The target is the PH domain of human oxysterol-binding protein 2.

Target sequence: LDSFEGWLLKWTNYLKGYQRRWFVLGNGLLSYYRNQGEMAHTCRGTINLSTAHIDTEDSCGILLTSGARSYHLKASSEVDRQQWITALELAKA

Starting binder sequence: SEEIVRRLIKLMNPEDVEELMKALASEEPVEAIKEMIPEVKKNEKILLKDAIRSGGSASALKMYIKAVEIHKLLKMLLKVIKAENQ

Modelled complex:
């Protein structure tokens, strides 16, 4: 599989909380954008999966850690969460 | 109010601190702080649900406890700055 993408909630900060971001997985990188239209311009961030540790939190949560940074993500369902975990683990390998 | 702000700065993310400082420097600091409180309260409730669903994981509890303290300190700050300005 060469790509995987979709909406996830991402923890931003205490005033804004979780915000929806469009996540795109490709070439060992996980990039995220405000929406699909933003992909043509500027991503909000990129996570290098080769150095990332992938954990689960509750039924829908994903915790990515890379160095000193942590990313708390939520999928829309447990099935969606497991699809993301599978894709992330394959991309990391 | 300086002590309350100092405590908030130690707890908040850099982006939250930036918003707090903008609010305090604004023409209407009481209203700006008042507008923050519902958002932190909403996020506190979400983090509580997360902590319960995780069975009290250390990560989830840490996030929740910070939200509770930030919410409390913002309410205290609002009370103090209202007294100072009125």
């Amino acid at each position: 599989l060469d790509s995987f993408e979709g909406w996830l909630l991402k923890w931003t900060n205490y005033l804004k909380g979780y915000q929806r971001r469009w996540f795109v997985l490709g070439n060992g990188l996980l990039s995220y954008y405000r929406n699909q239209g933003e992909m043509a311009h500027t991503c909000r961030g990129t996570i290098n999966l080769s150095t990332a540790h992938i954990d689960t939190e509750d039924s829908c949560g994903i915790l990515l850690t890379s160095g000193a940074r942590s990313y708390h993500l939520k999928a829309s369902s447990e099935v969606d969460r497991q699809q993301w975990i599978t894709a992330l683990e394959l991309a990391k390998a | 109010s300086e002590e309350i702000v100092r405590r908030l700065i130690k707890l908040m993310n850099p982006e939250d601190v930036e918003e707090l400082m903008k609010a305090l420097a604004s023409e209407e600091p009481v209203e700006a702080i008042k507008e923050m409180i519902p958002e932190v309260k909403k996020n506190e409730k979400i983090l509580l649900k997360d902590a319960i669903r995780s069975g009290g994981s250390a990560s989830a509890l840490k996030m929740y406890i910070k939200a509770v303290e930030i919410h409390k300190l913002l309410k205290m700050l609002l009370k103090v700055i209202k007294a100072e300005n009125q």

Every structure and every effect on binding described here is a computed prediction, not a measurement.

We begin with R53S, in the binder's third helix, where Arg53 only grazes the target's Asp58. The mutant scores level with the starting design, which remains the running best. Serine forms a hydrogen bond to Asp58, but that apparently does no more than make up for the arginine it replaces.

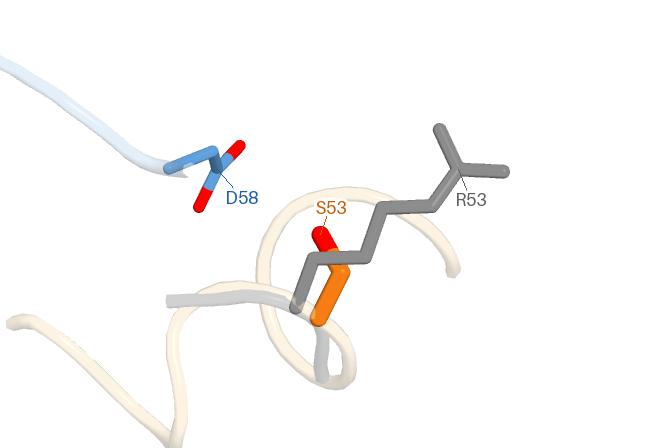
R53S beside the target's Asp58, with the old side chain in gray, the new one in orange and the target in blue. Only one of the repeated predictions is pictured each time, with dashes for its possible hydrogen bonds; a bond that most other predictions lack is treated as absent in the text.

I70A changes a fourth-helix isoleucine that rests against Tyr14, in a loop of the target. Predicted binding is weaker. Alanine hardly reaches the ring, and the binder's Asp16 loses its contact with Tyr14 and its hydrogen bonds to the loop's backbone, gaining one to the target's Asn13. The larger hydrophobic side chain probably helps keep this loop seated.

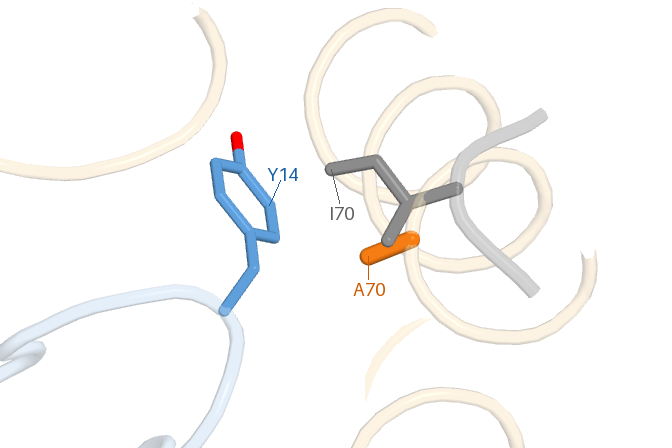
I70A and the target's Tyr14.

Next comes D16Y+D50Y+M63I. The binder's Asp16, in the second helix, touches the target's Asn13 and hydrogen-bonds to the backbone of Tyr14 and Leu15. Its Asp50 forms a salt bridge with the target's Lys74, close to the like-charged Asp58, and its Met63 lies against the target's Trp11 and His72. The result is a large predicted loss. The mutant cannot be placed reliably on the target, so there are no new contacts to read. Three interacting side chains change together, and any of them could be responsible.

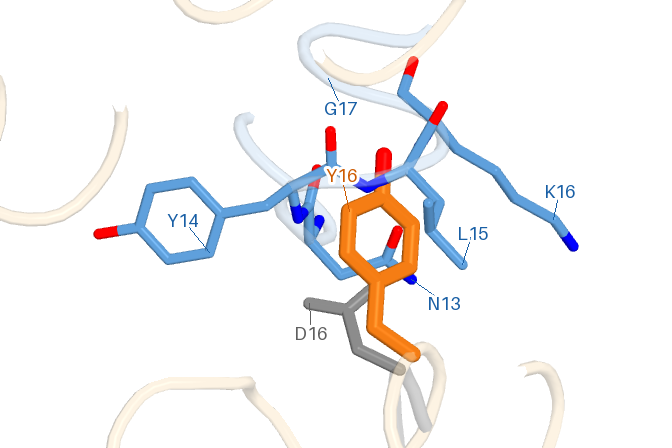
D16Y, laid onto the earlier design's pose, with the target's loop from Asn13 to Gly17.

In L47G+A67S, the third helix gives up a leucine touching the target's Trp11 and Tyr14, and the fourth an alanine touching Tyr14. This mutant scores far below the running best, and its position on the target is uncertain. Glycine removes hydrophobic surface and tends to destabilize helices, while serine puts a polar group beside an aromatic ring. Either could contribute.

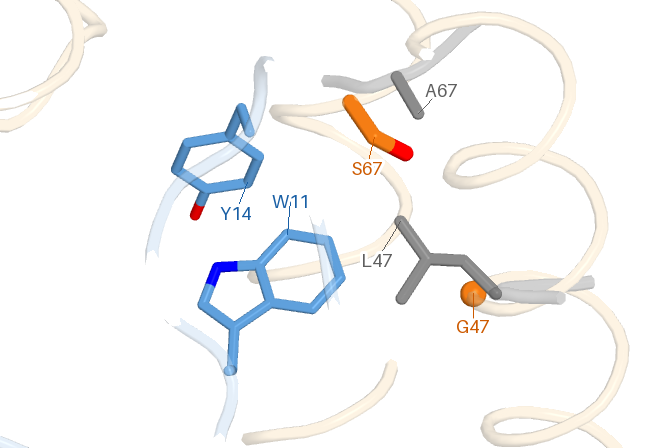
L47G+A67S with the target's Trp11 and Tyr14.

R53Q returns to the binder arginine that brushes the target's Asp58. Predicted binding is essentially unchanged. Glutamine makes similarly faint contact, and with two neutral replacements tolerated, the positive charge here seems dispensable.

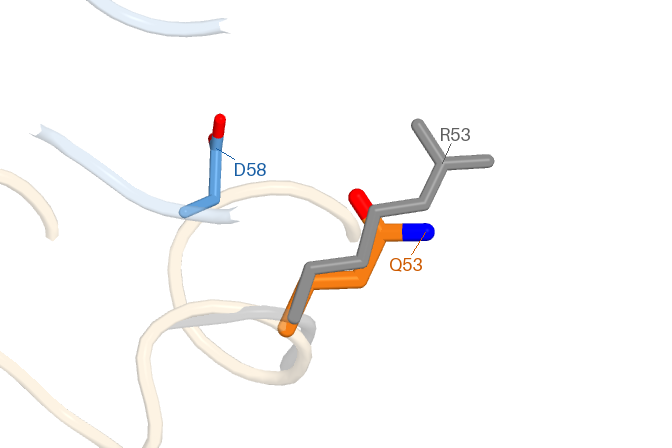
R53Q near the target's Asp58.

D16S+M36L+M63K alters the aspartate bonded to the target loop's backbone, a third-helix methionine against the target's Leu15, and the methionine against Trp11 and His72. By the score, the mutant is far inferior. No dependable binding arrangement emerges. Serine may be too short to bridge to the loop, and lysine may be costly to bury against the rings, but neither is separated from the other or from M36L.

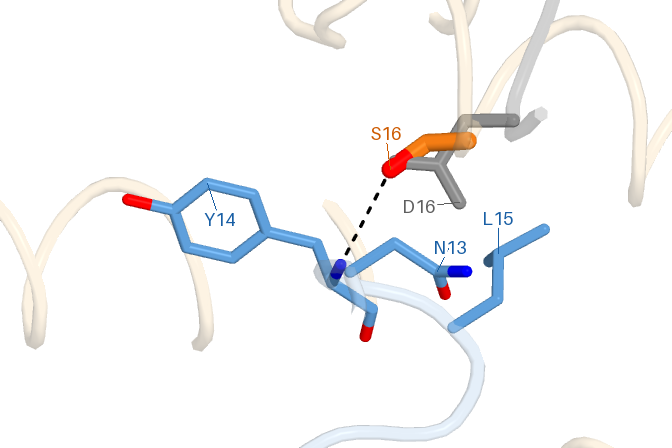
D16S with the target's Asn13, Tyr14 and Leu15.

D50H replaces, on its own, the binder aspartate that pairs with the target's Lys74 and sits near Asp58. This brings a predicted loss. Histidine touches and hydrogen-bonds to the target's Glu57, and the binder's Arg53 settles against Asp58, but the salt bridge is gone. That charge pair appears to be worth more than the new contacts and any relief from repulsion.

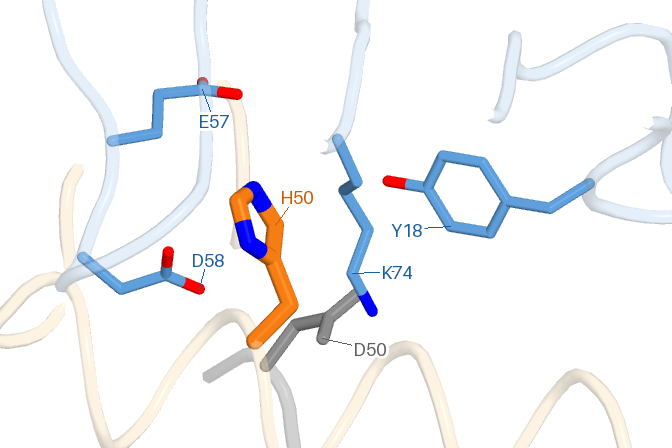
D50H among the target's Tyr18, Glu57, Asp58 and Lys74.

S54Y+M63V combines a change at the binder's Ser54, which has no steady target contact, with another at Met63, beside the target's Trp11 and His72. Predicted binding is much weaker, and the model finds no convincing placement. Short, branched valine may fail to fill methionine's space, or tyrosine may crowd the interface. All three mutants that replace Met63 fare very poorly, which suggests it matters, although each carries other substitutions.

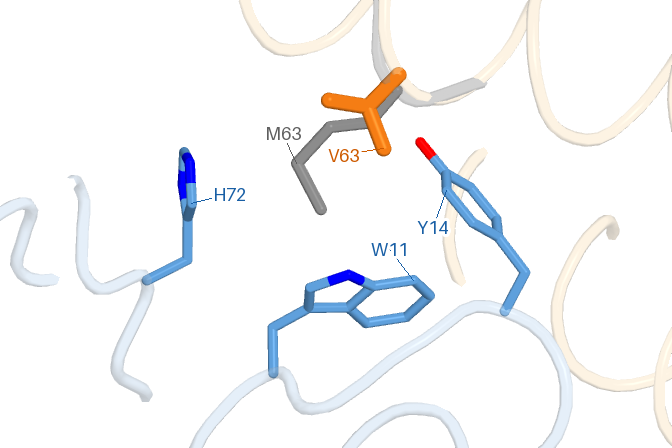
M63V, laid onto the earlier design's pose, with the target's Trp11, Tyr14 and His72.

N13D+S57K changes two binder loops. The binder's Asn13 touches the target's own Asn13, while Ser57 has no lasting partner. The mutant scores above the starting design and becomes the running best. Asp13 keeps the old contact, and Lys57 adds a hydrogen bond to the backbone of the target's Thr56. Lysine's reach and positive charge plausibly suit this acidic stretch, though the gain belongs to the pair.

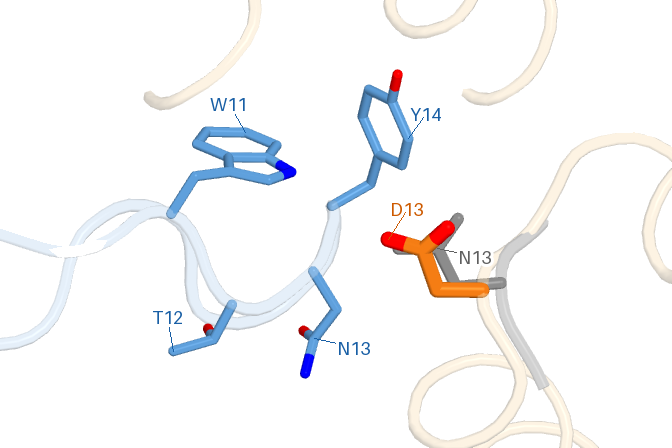
N13D with the target's Trp11, Thr12, Asn13 and Tyr14.

On that background, E39L replaces a third-helix glutamate that only skims the target's Tyr14 and Leu15. We get a predicted gain, and the substitution is carried forward. Leucine now nestles against Leu15, while the binder's Val40 loses its contact there. A nonpolar side chain is likely a better neighbor for the target's leucine than a carboxylate, which prefers water.

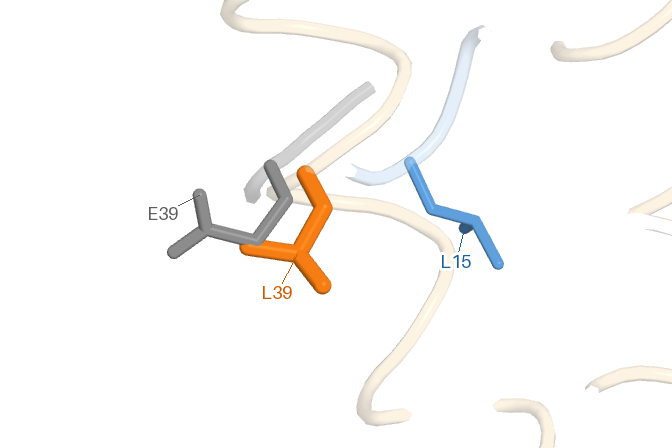
E39L and the target's Leu15.

K66E reverses the charge of a fourth-helix lysine lying along the target's Tyr14. The mutant is inferior by the score. Yet glutamate keeps the contact and adds a hydrogen bond to Tyr14, and the binder's Lys57 gains a salt bridge to the target's Asp55. The contacts do not explain the loss, and they show that extra polar bonds need not improve a design.

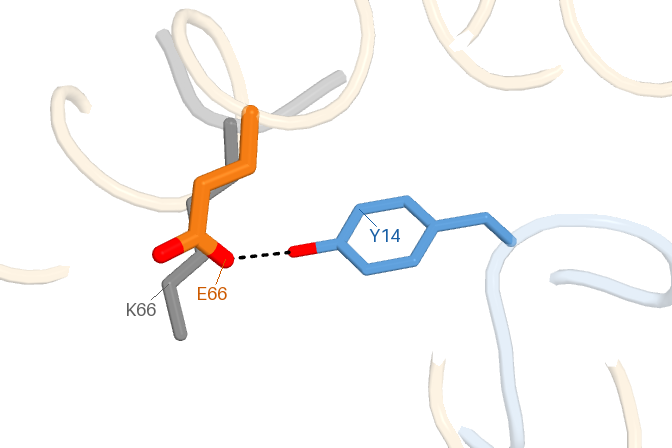
K66E beside the target's Tyr14.

D16N+N43G changes two binder residues that both hydrogen-bond to the backbone of the target's Tyr14 and Leu15. It scores below the running best. Asn16 keeps the bond to Tyr14 and adds one to the target's Asn13, but loses the bond to Leu15, and Gly43 makes neither backbone bond. The binder's Asp13 also leaves Tyr14. New contacts elsewhere, including salt bridges to the target's Lys16 and Asp55, apparently cannot offset the looser hold on the loop.

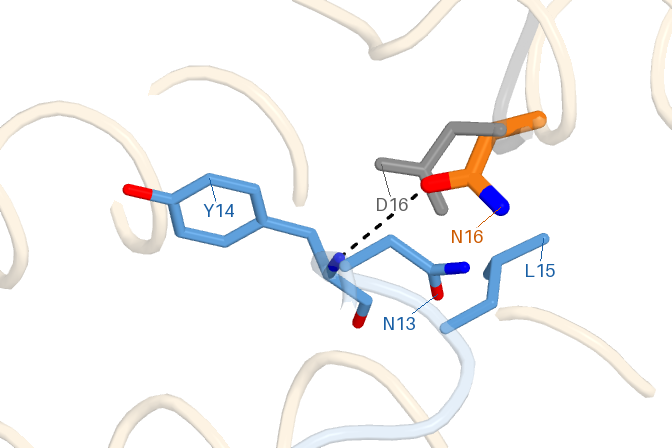
D16N with the target's Asn13, Tyr14 and Leu15.

In E19T+E69A, the binder's Glu19 touches the target's Leu15 from the second helix, and Glu69, in the fourth, makes no regular contact. The score hardly moves, and the running best stays. Threonine still meets Leu15 and alanine has no partner, so neither negative charge looks essential.

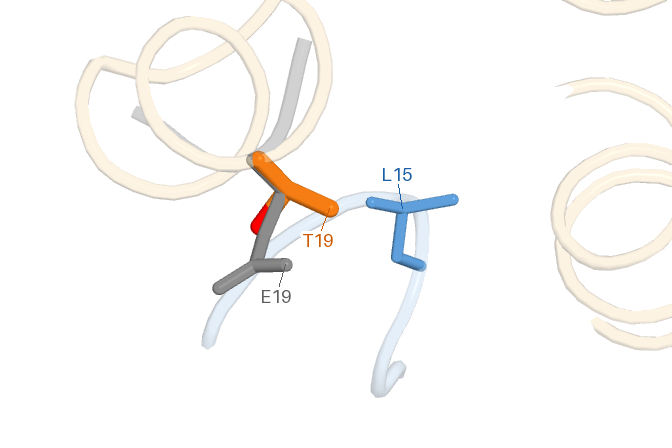
E19T next to the target's Leu15.

D13E+L39F enlarges two binder side chains: Asp13, which in the running best touches the target's Asn13 and Tyr14, and Leu39, against Leu15. There is no clear predicted gain or loss, and neither substitution is kept. Both new residues retain the same partners, suggesting that there is room for extra bulk but little reward for it.

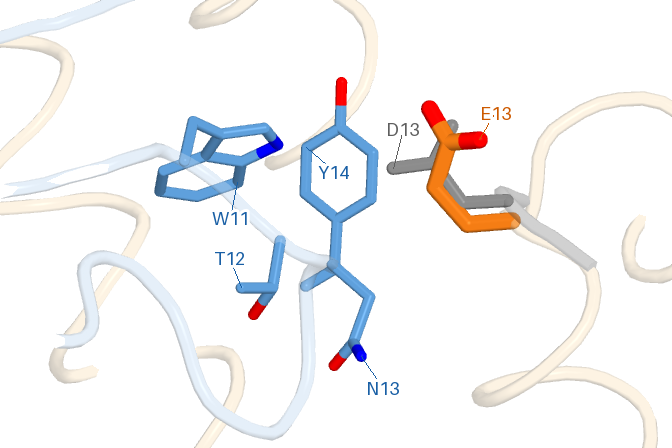
D13E with the target's Trp11, Thr12, Asn13 and Tyr14.

Now consider A51V+A60Y+E69A. The binder's Ala51 and Glu69 have no steady target contacts, and Ala60, in the fourth helix, just reaches the target's Glu57. Predicted binding is stronger, making this the new running best. Tyr60 lies against the target's Glu57 and Asp58 and hydrogen-bonds to Glu57 and Lys74. The binder's Ile46 and Asp50 also engage the target's Tyr18, and Ser54 meets Asp58. Val51 and Ala69 still lack partners, so the tyrosine, offering both a broad ring and a hydroxyl, is the likeliest contributor, though it is not tested alone.

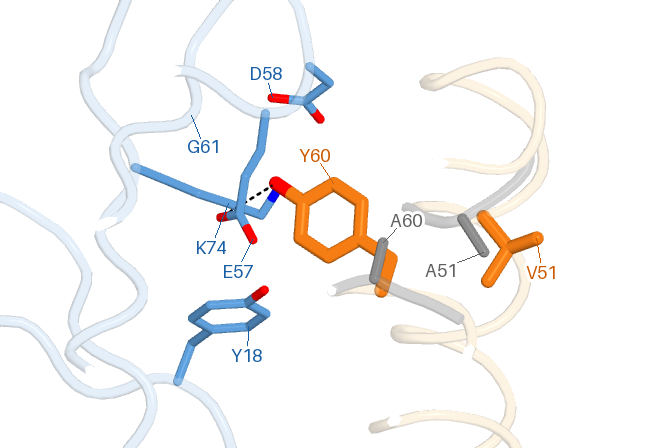
A60Y and A51V with the target's Tyr18, Glu57, Asp58 and Lys74.

P14A replaces a proline in the binder's second helix that has no consistent target contact. The mutant scores about the same and is not retained. Alanine has no partner either, and a new contact between the binder's Asn43 and the target's Trp11 makes no evident difference.

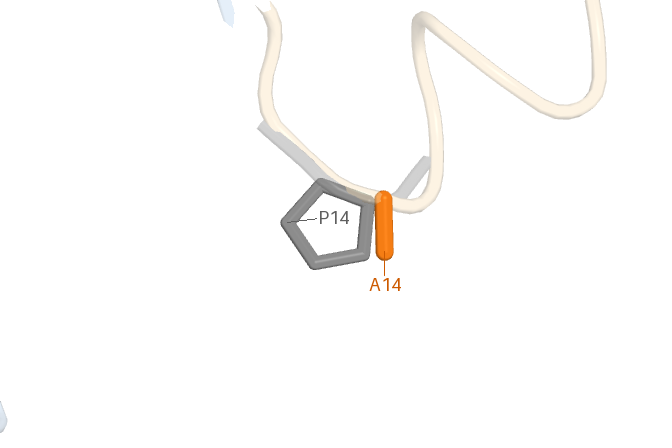
P14A, with no target residue close enough to be drawn.

The best design overall is therefore N13D+E39L+A51V+S57K+A60Y+E69A. It scores far above the starting design, and its interface is predicted with confidence.

Final binder sequence: SEEIVRRLIKLMDPEDVEELMKALASEEPVEAIKEMIPLVKKNEKILLKDVIRSGGKASYLKMYIKAVAIHKLLKMLLKVIKAENQ

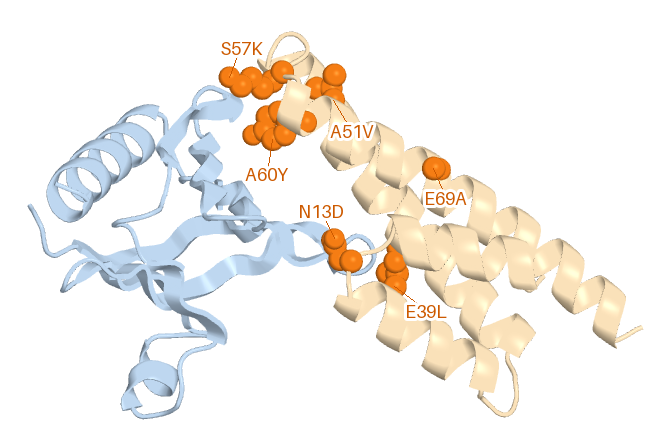
The final complex, with the target in pale blue, the binder in pale orange and the side chains that differ from the start as orange spheres.

What does this target want from a binder? The predictions favor, above all, a close hold on its Tyr14 and Leu15 loop. On the binder, Leu47, Lys66, Ala67 and Ile70 surround Tyr14, while Met36 and a hydrophobic residue at 39, leucine or apparently phenylalanine, cover Leu15. Asp16 and Asn43 supply polar groups for the loop's backbone, and the long, flexible Met63 fits against the target's Trp11 and His72.

At the charged patch on the target's strands, the predictions favor binder Asp50 paired with Lys74. Tyr60 reaching Glu57 and Lys74, and Lys57 reaching the backbone of Thr56, also look useful, although both arrive with other substitutions. Binder positions 14 and 53, and probably 19 and 69, are more forgiving.

The predictions argue against shrinking Ile70, reversing the charge of Lys66 or trading away the Asp50 salt bridge. With less certainty about the individual residues, they also discourage replacing Met63, putting glycine at 43 or 47, and giving up the bonds from Asp16 to the loop's backbone.